# Fitting a nanobody to a cyanovirin-N domain

An aspartate on a short helix sits at the heart of this site, flanked by strands and an arginine-bearing loop. The target is a cyanovirin-N domain-containing protein from Mycosphaerellales, and the binder is a 114-residue nanobody. All structures and binding effects here are computed, not measured.

Target sequence: MAGNFHGSSRNVYLDGRSTLVAECADVNGHHHRTAIDLNDCLTNTNGSLHWARGGNFAASARHIQLFDNGNGLEAELGDGRGGWKHNRINLNERISNDNGRLVML

Starting nanobody: QVQLVESGGGLVQVGGSLRLSCVVSGSTFSTGTRGWYRQAPGKRREMVADITRNGLAIYAGSVKGRFTISRDNAKKTSYLQMNNVKPEDTGVYYCRLGPFLGYWGQGTQVTVSS

Predicted structure:
């Protein structure tokens, strides 16, 4: 399932550590400011980033940032043993624009 | 299993106020983003307000300045304070859990009368 939010969005950035903000086009082409908290969307499983509802990934993450003009998210994730693993994920995999609002598929 | 229960709807006069509540039970993600939508008969369900875990609130243009979304995480409850209501605010109000499609309550009816 592919969300492809970035293709109809502009001015993509992180607010704080985990909130994805964008201006997303509605069905009439008008852009609306909308946000999605990636803690609702992603989890850390032993140092690996995965999609999961309510996963709260940022609680065990550091150096959280967007890359590729906001198409991707990267962070270092704690592995539960004192180590940290670098992760990247393509937000377009599951983040979609639903008539001007960011949602997770 | 996640359940969302809206309450507080009813009849309110134009210019009046009403406060809606939504209690979430069951899920570990009950502390995430909370939202409110509404639907008038024959219309598409529309966003009213969202509030993220970190407190970012976003409102539909038609309610900005009149409605306020808030939350009480200890009670797993979100609130929609509706002030200076108008006839176009009439509809069924649904709470939403997070950014997910398919997680809706049963709704609470708000009817604005002159």
């Amino acid at each position: 399932m592919a969300g492809n939010f970035h293709g109809s969005s502009r001015n993509v950035y992180l607010d704080g550590r985990s909130t994805l903000v964008a201006e997303c086009a509605d069905v009439n082409g008008h852009h609306h400011r909308t946000a999605i908290d990636l803690n609702d969307c992603l989890t850390n499983t032993n140092g690996s980033l995965h999609w999961a509802r309510g996963g709260n990934f940022a609680a065990s993450a550091r150096h959280i940032q967007l890359f590729d003009n906001g198409n991707g998210l990267e962070a270092e994730l704690g592995d539960g043993r004192g180590g940290w693993k670098h992760n990247r994920i393509n937000l377009n995999e599951r983040i979609s624009n639903d008539n001007g609002r960011l949602v997770m598929l | 299993q996640v359940q969302l229960v809206e309450s507080g709807g009813g009849l309110v006069q134009v210019g009046g106020s009403l406060r809606l509540s939504c209690v979430v039970s069951g899920s570990t993600f009950s502390t995430g983003t909370r939202g409110w939508y509404r639907q008038a008969p024959g219309k598409r369900r529309e966003m009213v307000a969202d509030i993220t875990r970190n407190g970012l609130a976003i409102y539909a243009g038609s309610v900005k300045g009149r409605f306020t979304i808030s939350r009480d995480n200890a009670k797993k409850t979100s609130y929609l304070q509706m002030n200076n209501v108008k006839p176009e605010d009439t509809g069924v109000y649904y709470c939403r859990l997070g950014p997910f499609l398919g997680y809706w309550g049963q709704g609470t009816q708000v009817t604005v009368s002159s």

Numbering runs sequentially along each chain, without an antibody scheme. Each variant is made from the current lead, initially the starting nanobody.

## 1. R53N+P99A

Is the binder improved by R53N+P99A? It appears not; predicted binding worsens greatly.

In the current lead, R53 in CDR2 forms salt bridges with target D37 and D40. P99 in CDR3 rests against target I36, D40 and V103 and shares a backbone hydrogen bond with M104. The variant gives up both a positive charge and a rigid ring, and cannot be placed reliably on the target. Either loss could be responsible.

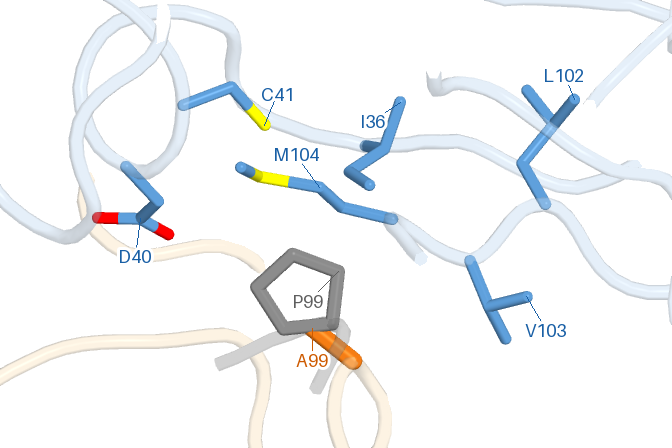
P99A beside target I36, D40, V103 and M104, with the old side chain gray, the new one orange and target residues blue. Here and below, any dashes link polar atoms that lie close in one sampled model; the discussion ignores those that don't recur across predictions.

## 2. F100E

What does F100E do to binding? It is predicted to impair it.

The ring of F100 in CDR3 lies against target D40, R53 and M104. Glutamate might pair with that arginine, but no dependable complex emerges. Losing the aromatic surface and bringing a negative charge near target D40 probably outweigh any attraction.

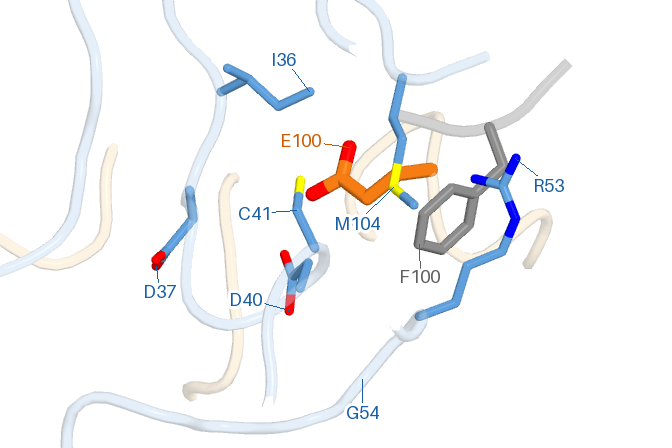
F100E beside target D40, R53 and M104.

## 3. T33G+P99I

How does T33G+P99I affect affinity? Computed affinity falls sharply.

T33 in CDR1 hydrogen-bonds to target D40 through both backbone and side chain. Glycine removes its hydroxyl, while isoleucine takes away the proline ring at binder position 99. Both loops may loosen, but the variant's placement is uncertain and the two effects cannot be separated.

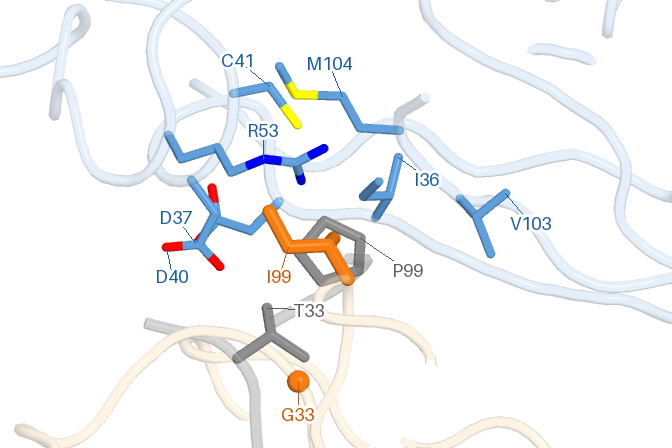
T33G+P99I near target I36, D37, D40 and M104.

## 4. D50Q

Is D50Q predicted to improve on the current lead? Yes, and the replacement is carried forward.

D50 in CDR2 forms a salt bridge with target R101, whereas glutamine hydrogen-bonds to the backbone of target A35. Target R101 also loses its hydrogen bond with binder Y37 and no longer sits close to the like charge of binder R96. The new bond and reduced repulsion may together be worth more than what is lost.

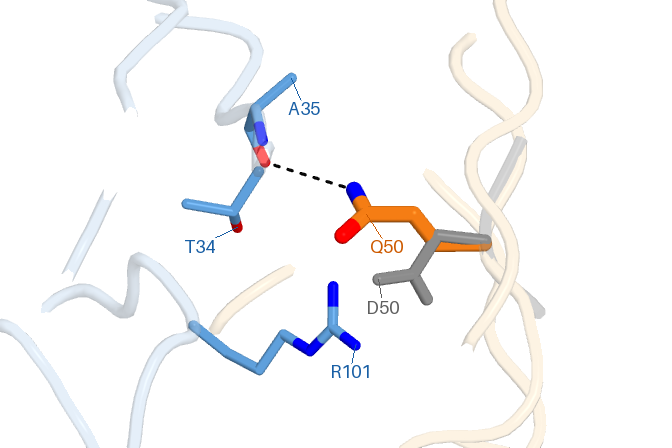
D50Q beside target T34, A35 and R101.

## 5. P99I

Does P99I alone make a better binder? It seems not; modelled binding is far weaker.

Binder P99 still nestles against target I36 and D40, with its backbone bonded to M104. With isoleucine, no clear binding mode is found, so a nonpolar side chain is apparently not enough. Proline may hold CDR3 in the shape needed to meet the target's strand.

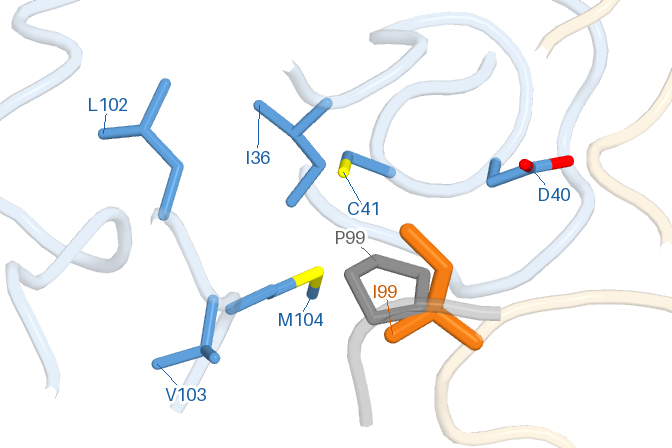
P99I among target I36, D40, V103 and M104.

## 6. T33K+T52N

What happens to binding with T33K+T52N? It is expected to suffer badly.

Binder T33 hydrogen-bonds to target D40, while T52 in CDR2 only grazes target T19 and D37. Lysine offers a complementary charge but may be too long for the space threonine fills. The complex is too uncertain to confirm this, and the asparagine could also contribute.

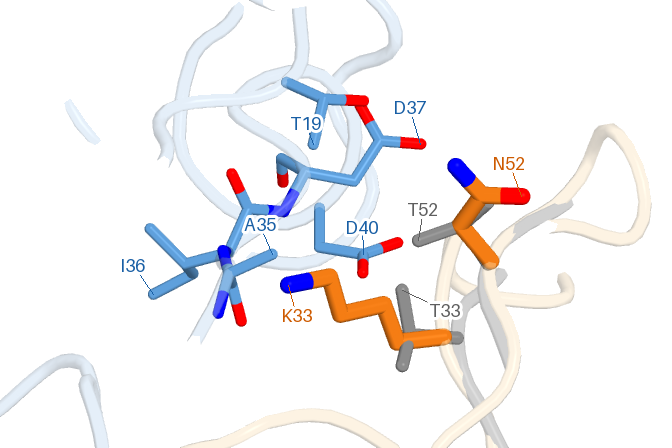
T33K+T52N laid onto the earlier design's pose, near target T19, D37 and D40.

## 7. F100G+Y103H

What is the effect of F100G+Y103H on affinity? Predicted affinity drops steeply.

Both CDR3 rings lean on target R53, and binder F100 also covers target D40 and M104. One ring disappears and the other shrinks, leaving no convincing fit. Less aromatic surface against the arginine is a plausible cause, though neither replacement is tested alone.

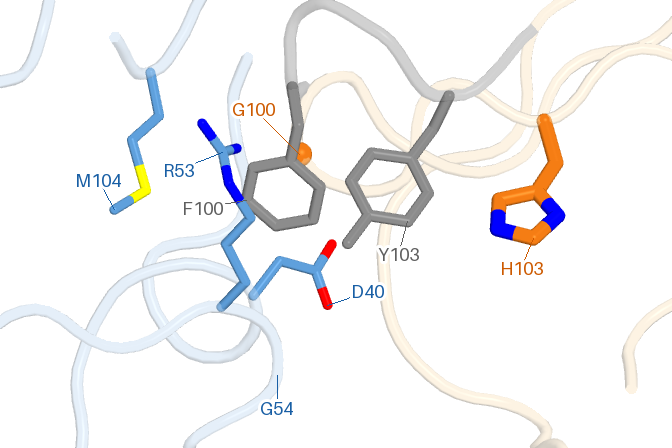
F100G+Y103H beside target D40, R53, G54 and M104.

## 8. I58E

Is I58E expected to surpass the current lead? No, it is a large step backward.

I58 in CDR2 lightly brushes target R33, T34, A35 and R101. Despite the nearby arginines, the glutamate variant finds no settled position. Partly shielding a charge from water against this strand may cost more than the arginines repay.

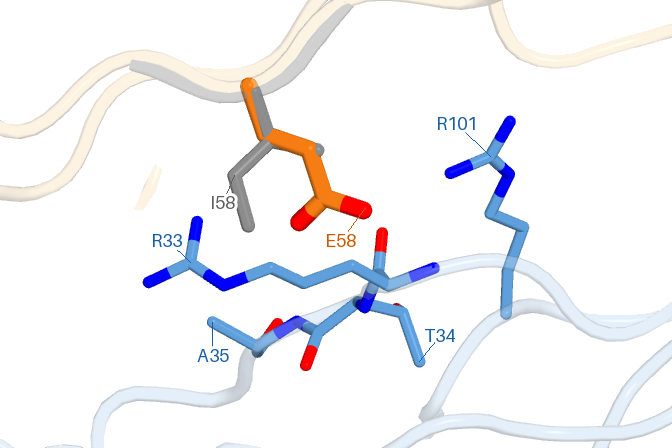
I58E laid onto the earlier design's pose, beside target R33, T34, A35 and R101.

## 9. I58H

Is the binder helped by I58H? Apparently not; computed binding worsens markedly.

Histidine puts a polar, mostly neutral ring where isoleucine skims the target's strand, and the fit again becomes unreliable. Negative charge therefore cannot explain both results. The position may need an aliphatic side chain, although such light contacts do not account for so large a loss.

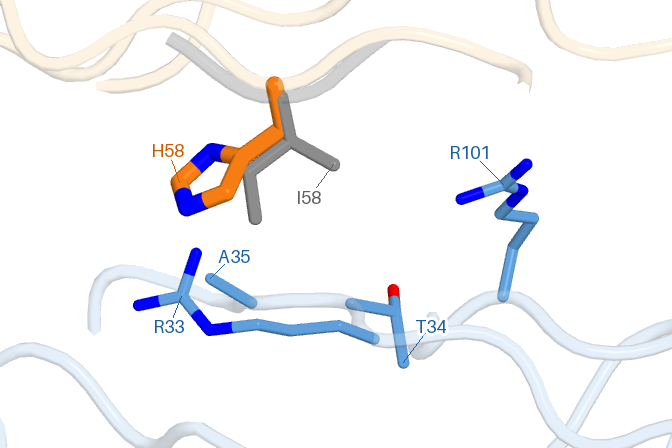
I58H overlaid on the earlier design's pose, near target R33, T34, A35 and R101.

## 10. P99L

What does P99L do to binding? It severely impairs predicted binding.

Leucine could in principle meet target I36 as proline does, but it is bulkier and leaves the backbone freer. No trustworthy complex results, which again suggests that shape matters more here than hydrophobicity.

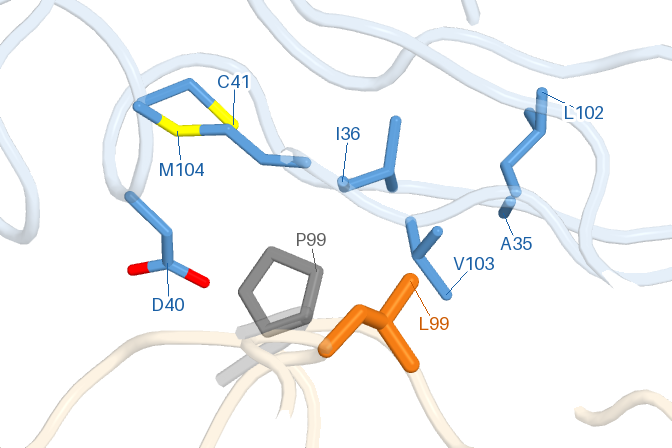
P99L among target I36, D40, V103 and M104.

## 11. P99S

How does affinity respond to P99S? Modelled affinity decreases greatly.

Serine is small enough to avoid crowding target I36 and D40, yet this variant also lacks a credible fit. Bulk alone cannot explain the losses at this position. What serine, leucine and isoleucine all lack is proline's backbone-restraining ring.

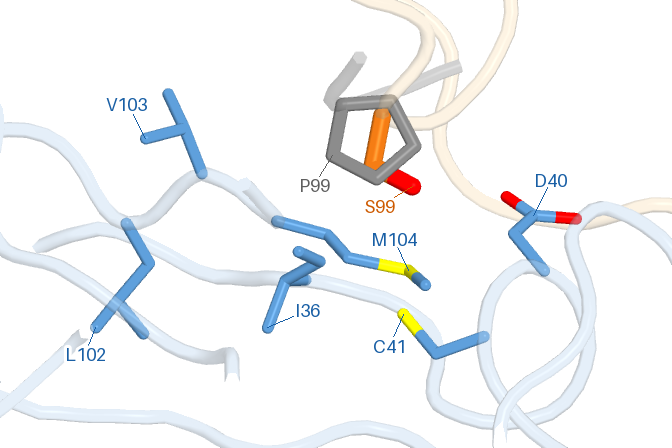
P99S near target I36, D40, V103 and M104.

## 12. F100W

Is F100W predicted to be an advance on the current lead? Yes, an improvement, and it is kept alongside D50Q.

Tryptophan preserves phenylalanine's contacts with target D40, R53 and M104 and adds a hydrogen bond to the backbone of D40. Binder R53 also gains a salt bridge with that aspartate. The indole probably suits this spot because it combines a broad aromatic face with a hydrogen-bond donor.

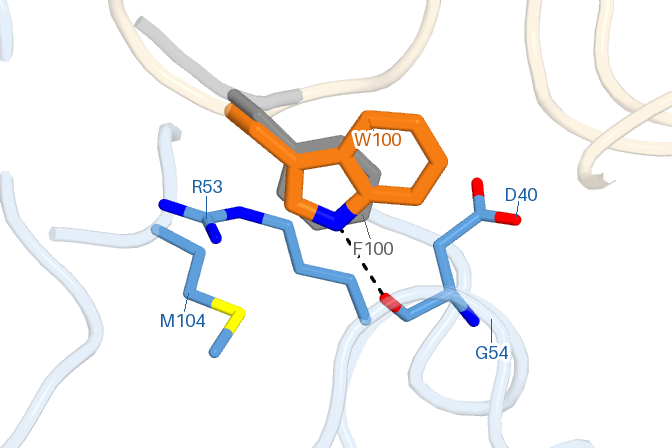
F100W beside target D40, R53, G54 and M104.

## 13. F29V

Is the binder improved by F29V? It appears not; predicted binding hardly changes, and the current lead stays.

F29 in CDR1 rests on target R53 and G54, while the shorter valine makes no lasting contact. That packing seems dispensable, a reminder that a visible contact need not contribute much.

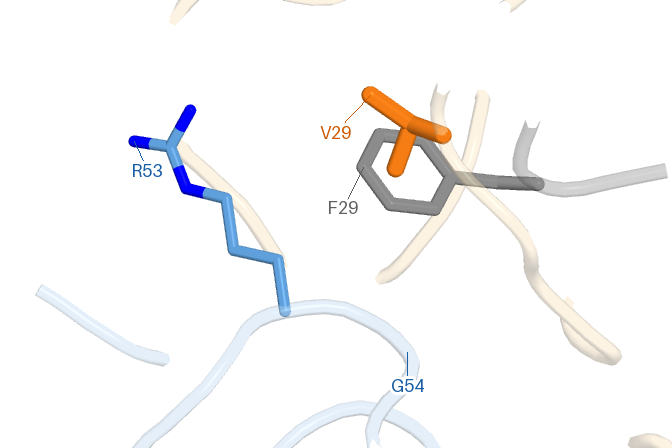
F29V near target R53 and G54.

## 14. W100R

What does W100R mean for binding? It is predicted to weaken it drastically.

Binder W100 lies against target D40, R53 and M104. Arginine could pair with the aspartate, but it removes the ring and brings positive charge near target R53, and no reliable arrangement appears. Together with F100E, this suggests that the spot prefers an aromatic face to either charge.

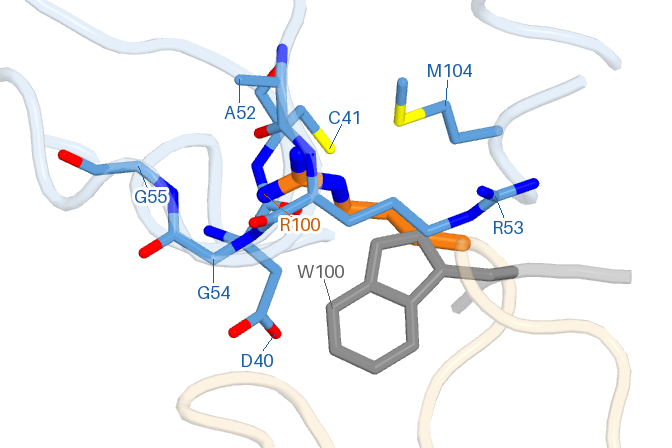
W100R laid onto the earlier design's pose, among target D40, R53, G54 and M104.

## 15. T52I+L101V

What effect does T52I+L101V have on affinity? Computed affinity increases, and both replacements join the current lead.

Binder T52 has no stable contact, whereas isoleucine sits against target T19. In CDR3, L101 only skirts target V103, M104 and L105, while valine makes a backbone-to-backbone hydrogen bond with M104. Valine's preference for extended backbones may encourage this pairing.

Elsewhere, binder T31 gains a hydrogen bond to target D40 as binder T33 loses its backbone bond there. Binder F29 leaves target G54, and binder R53 loses a hydrogen bond to target N56. The gain cannot be assigned to either replacement alone.

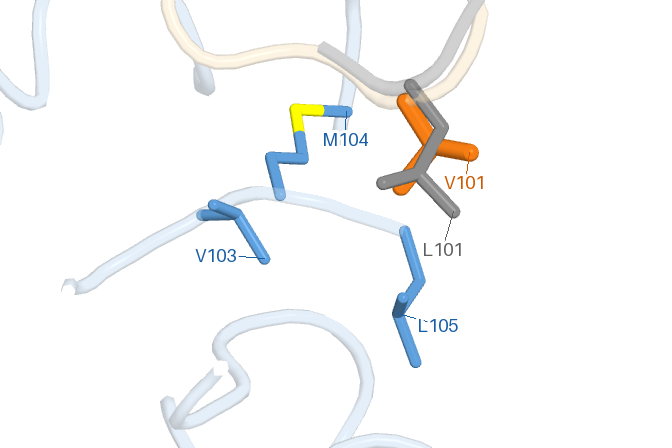
L101V beside target V103, M104 and L105.

## 16. P99I

With W100 and V101 now beside it, is P99I predicted to improve on the current lead? No, it is a major setback.

Proline still touches target I36 and D40 and bonds to the backbone of M104, while the isoleucine variant has no well-defined placement. The preference for proline appears to survive the changes to its neighbors.

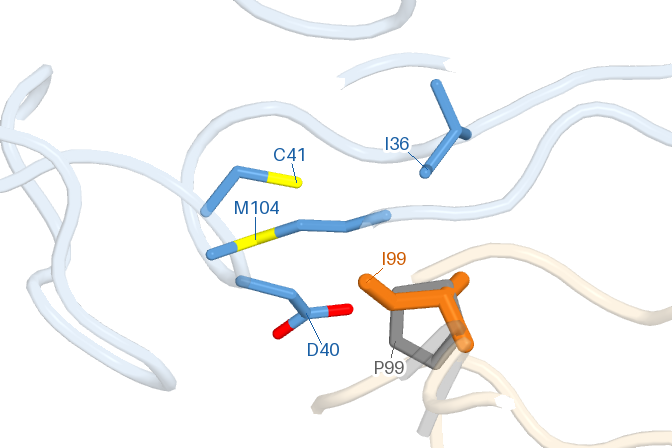
P99I beside target I36, D40, C41 and M104.

## The resulting design

The best design carries D50Q+T52I+F100W+L101V. Its interface is modelled with confidence, and it is predicted to bind far better than the starting nanobody.

Final sequence: QVQLVESGGGLVQVGGSLRLSCVVSGSTFSTGTRGWYRQAPGKRREMVAQIIRNGLAIYAGSVKGRFTISRDNAKKTSYLQMNNVKPEDTGVYYCRLGPWVGYWGQGTQVTVSS

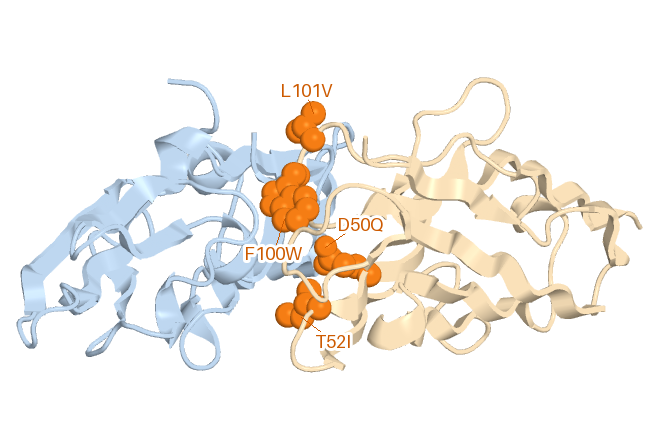
The whole final complex, with the target pale blue, the binder pale orange and the side chains that differ from the start as orange spheres.

## What does this target want from a binder?

The predictions favor a CDR3 that pairs its backbone with target M104, with proline at 99 against target I36 and D40 and tryptophan at 100 across target D40, R53 and M104. They also favor neutral glutamine over aspartate at binder position 50, and isoleucine at 58 beside target T34 and A35.

Other preferences rest on paired replacements. Branched, nonpolar I52 and V101 are favored together in the binder. It also seems safest to keep binder T33 as a small hydrogen-bonding partner for target D40, binder R53 as the countercharge to target D37, and binder Y103 against target R53. Binder F29 can give way to valine at little predicted cost.

The predictions discourage replacing the binder's proline at 99, placing a charge at 100, or putting a polar side chain at 58, even where an opposite charge on the target lies nearby.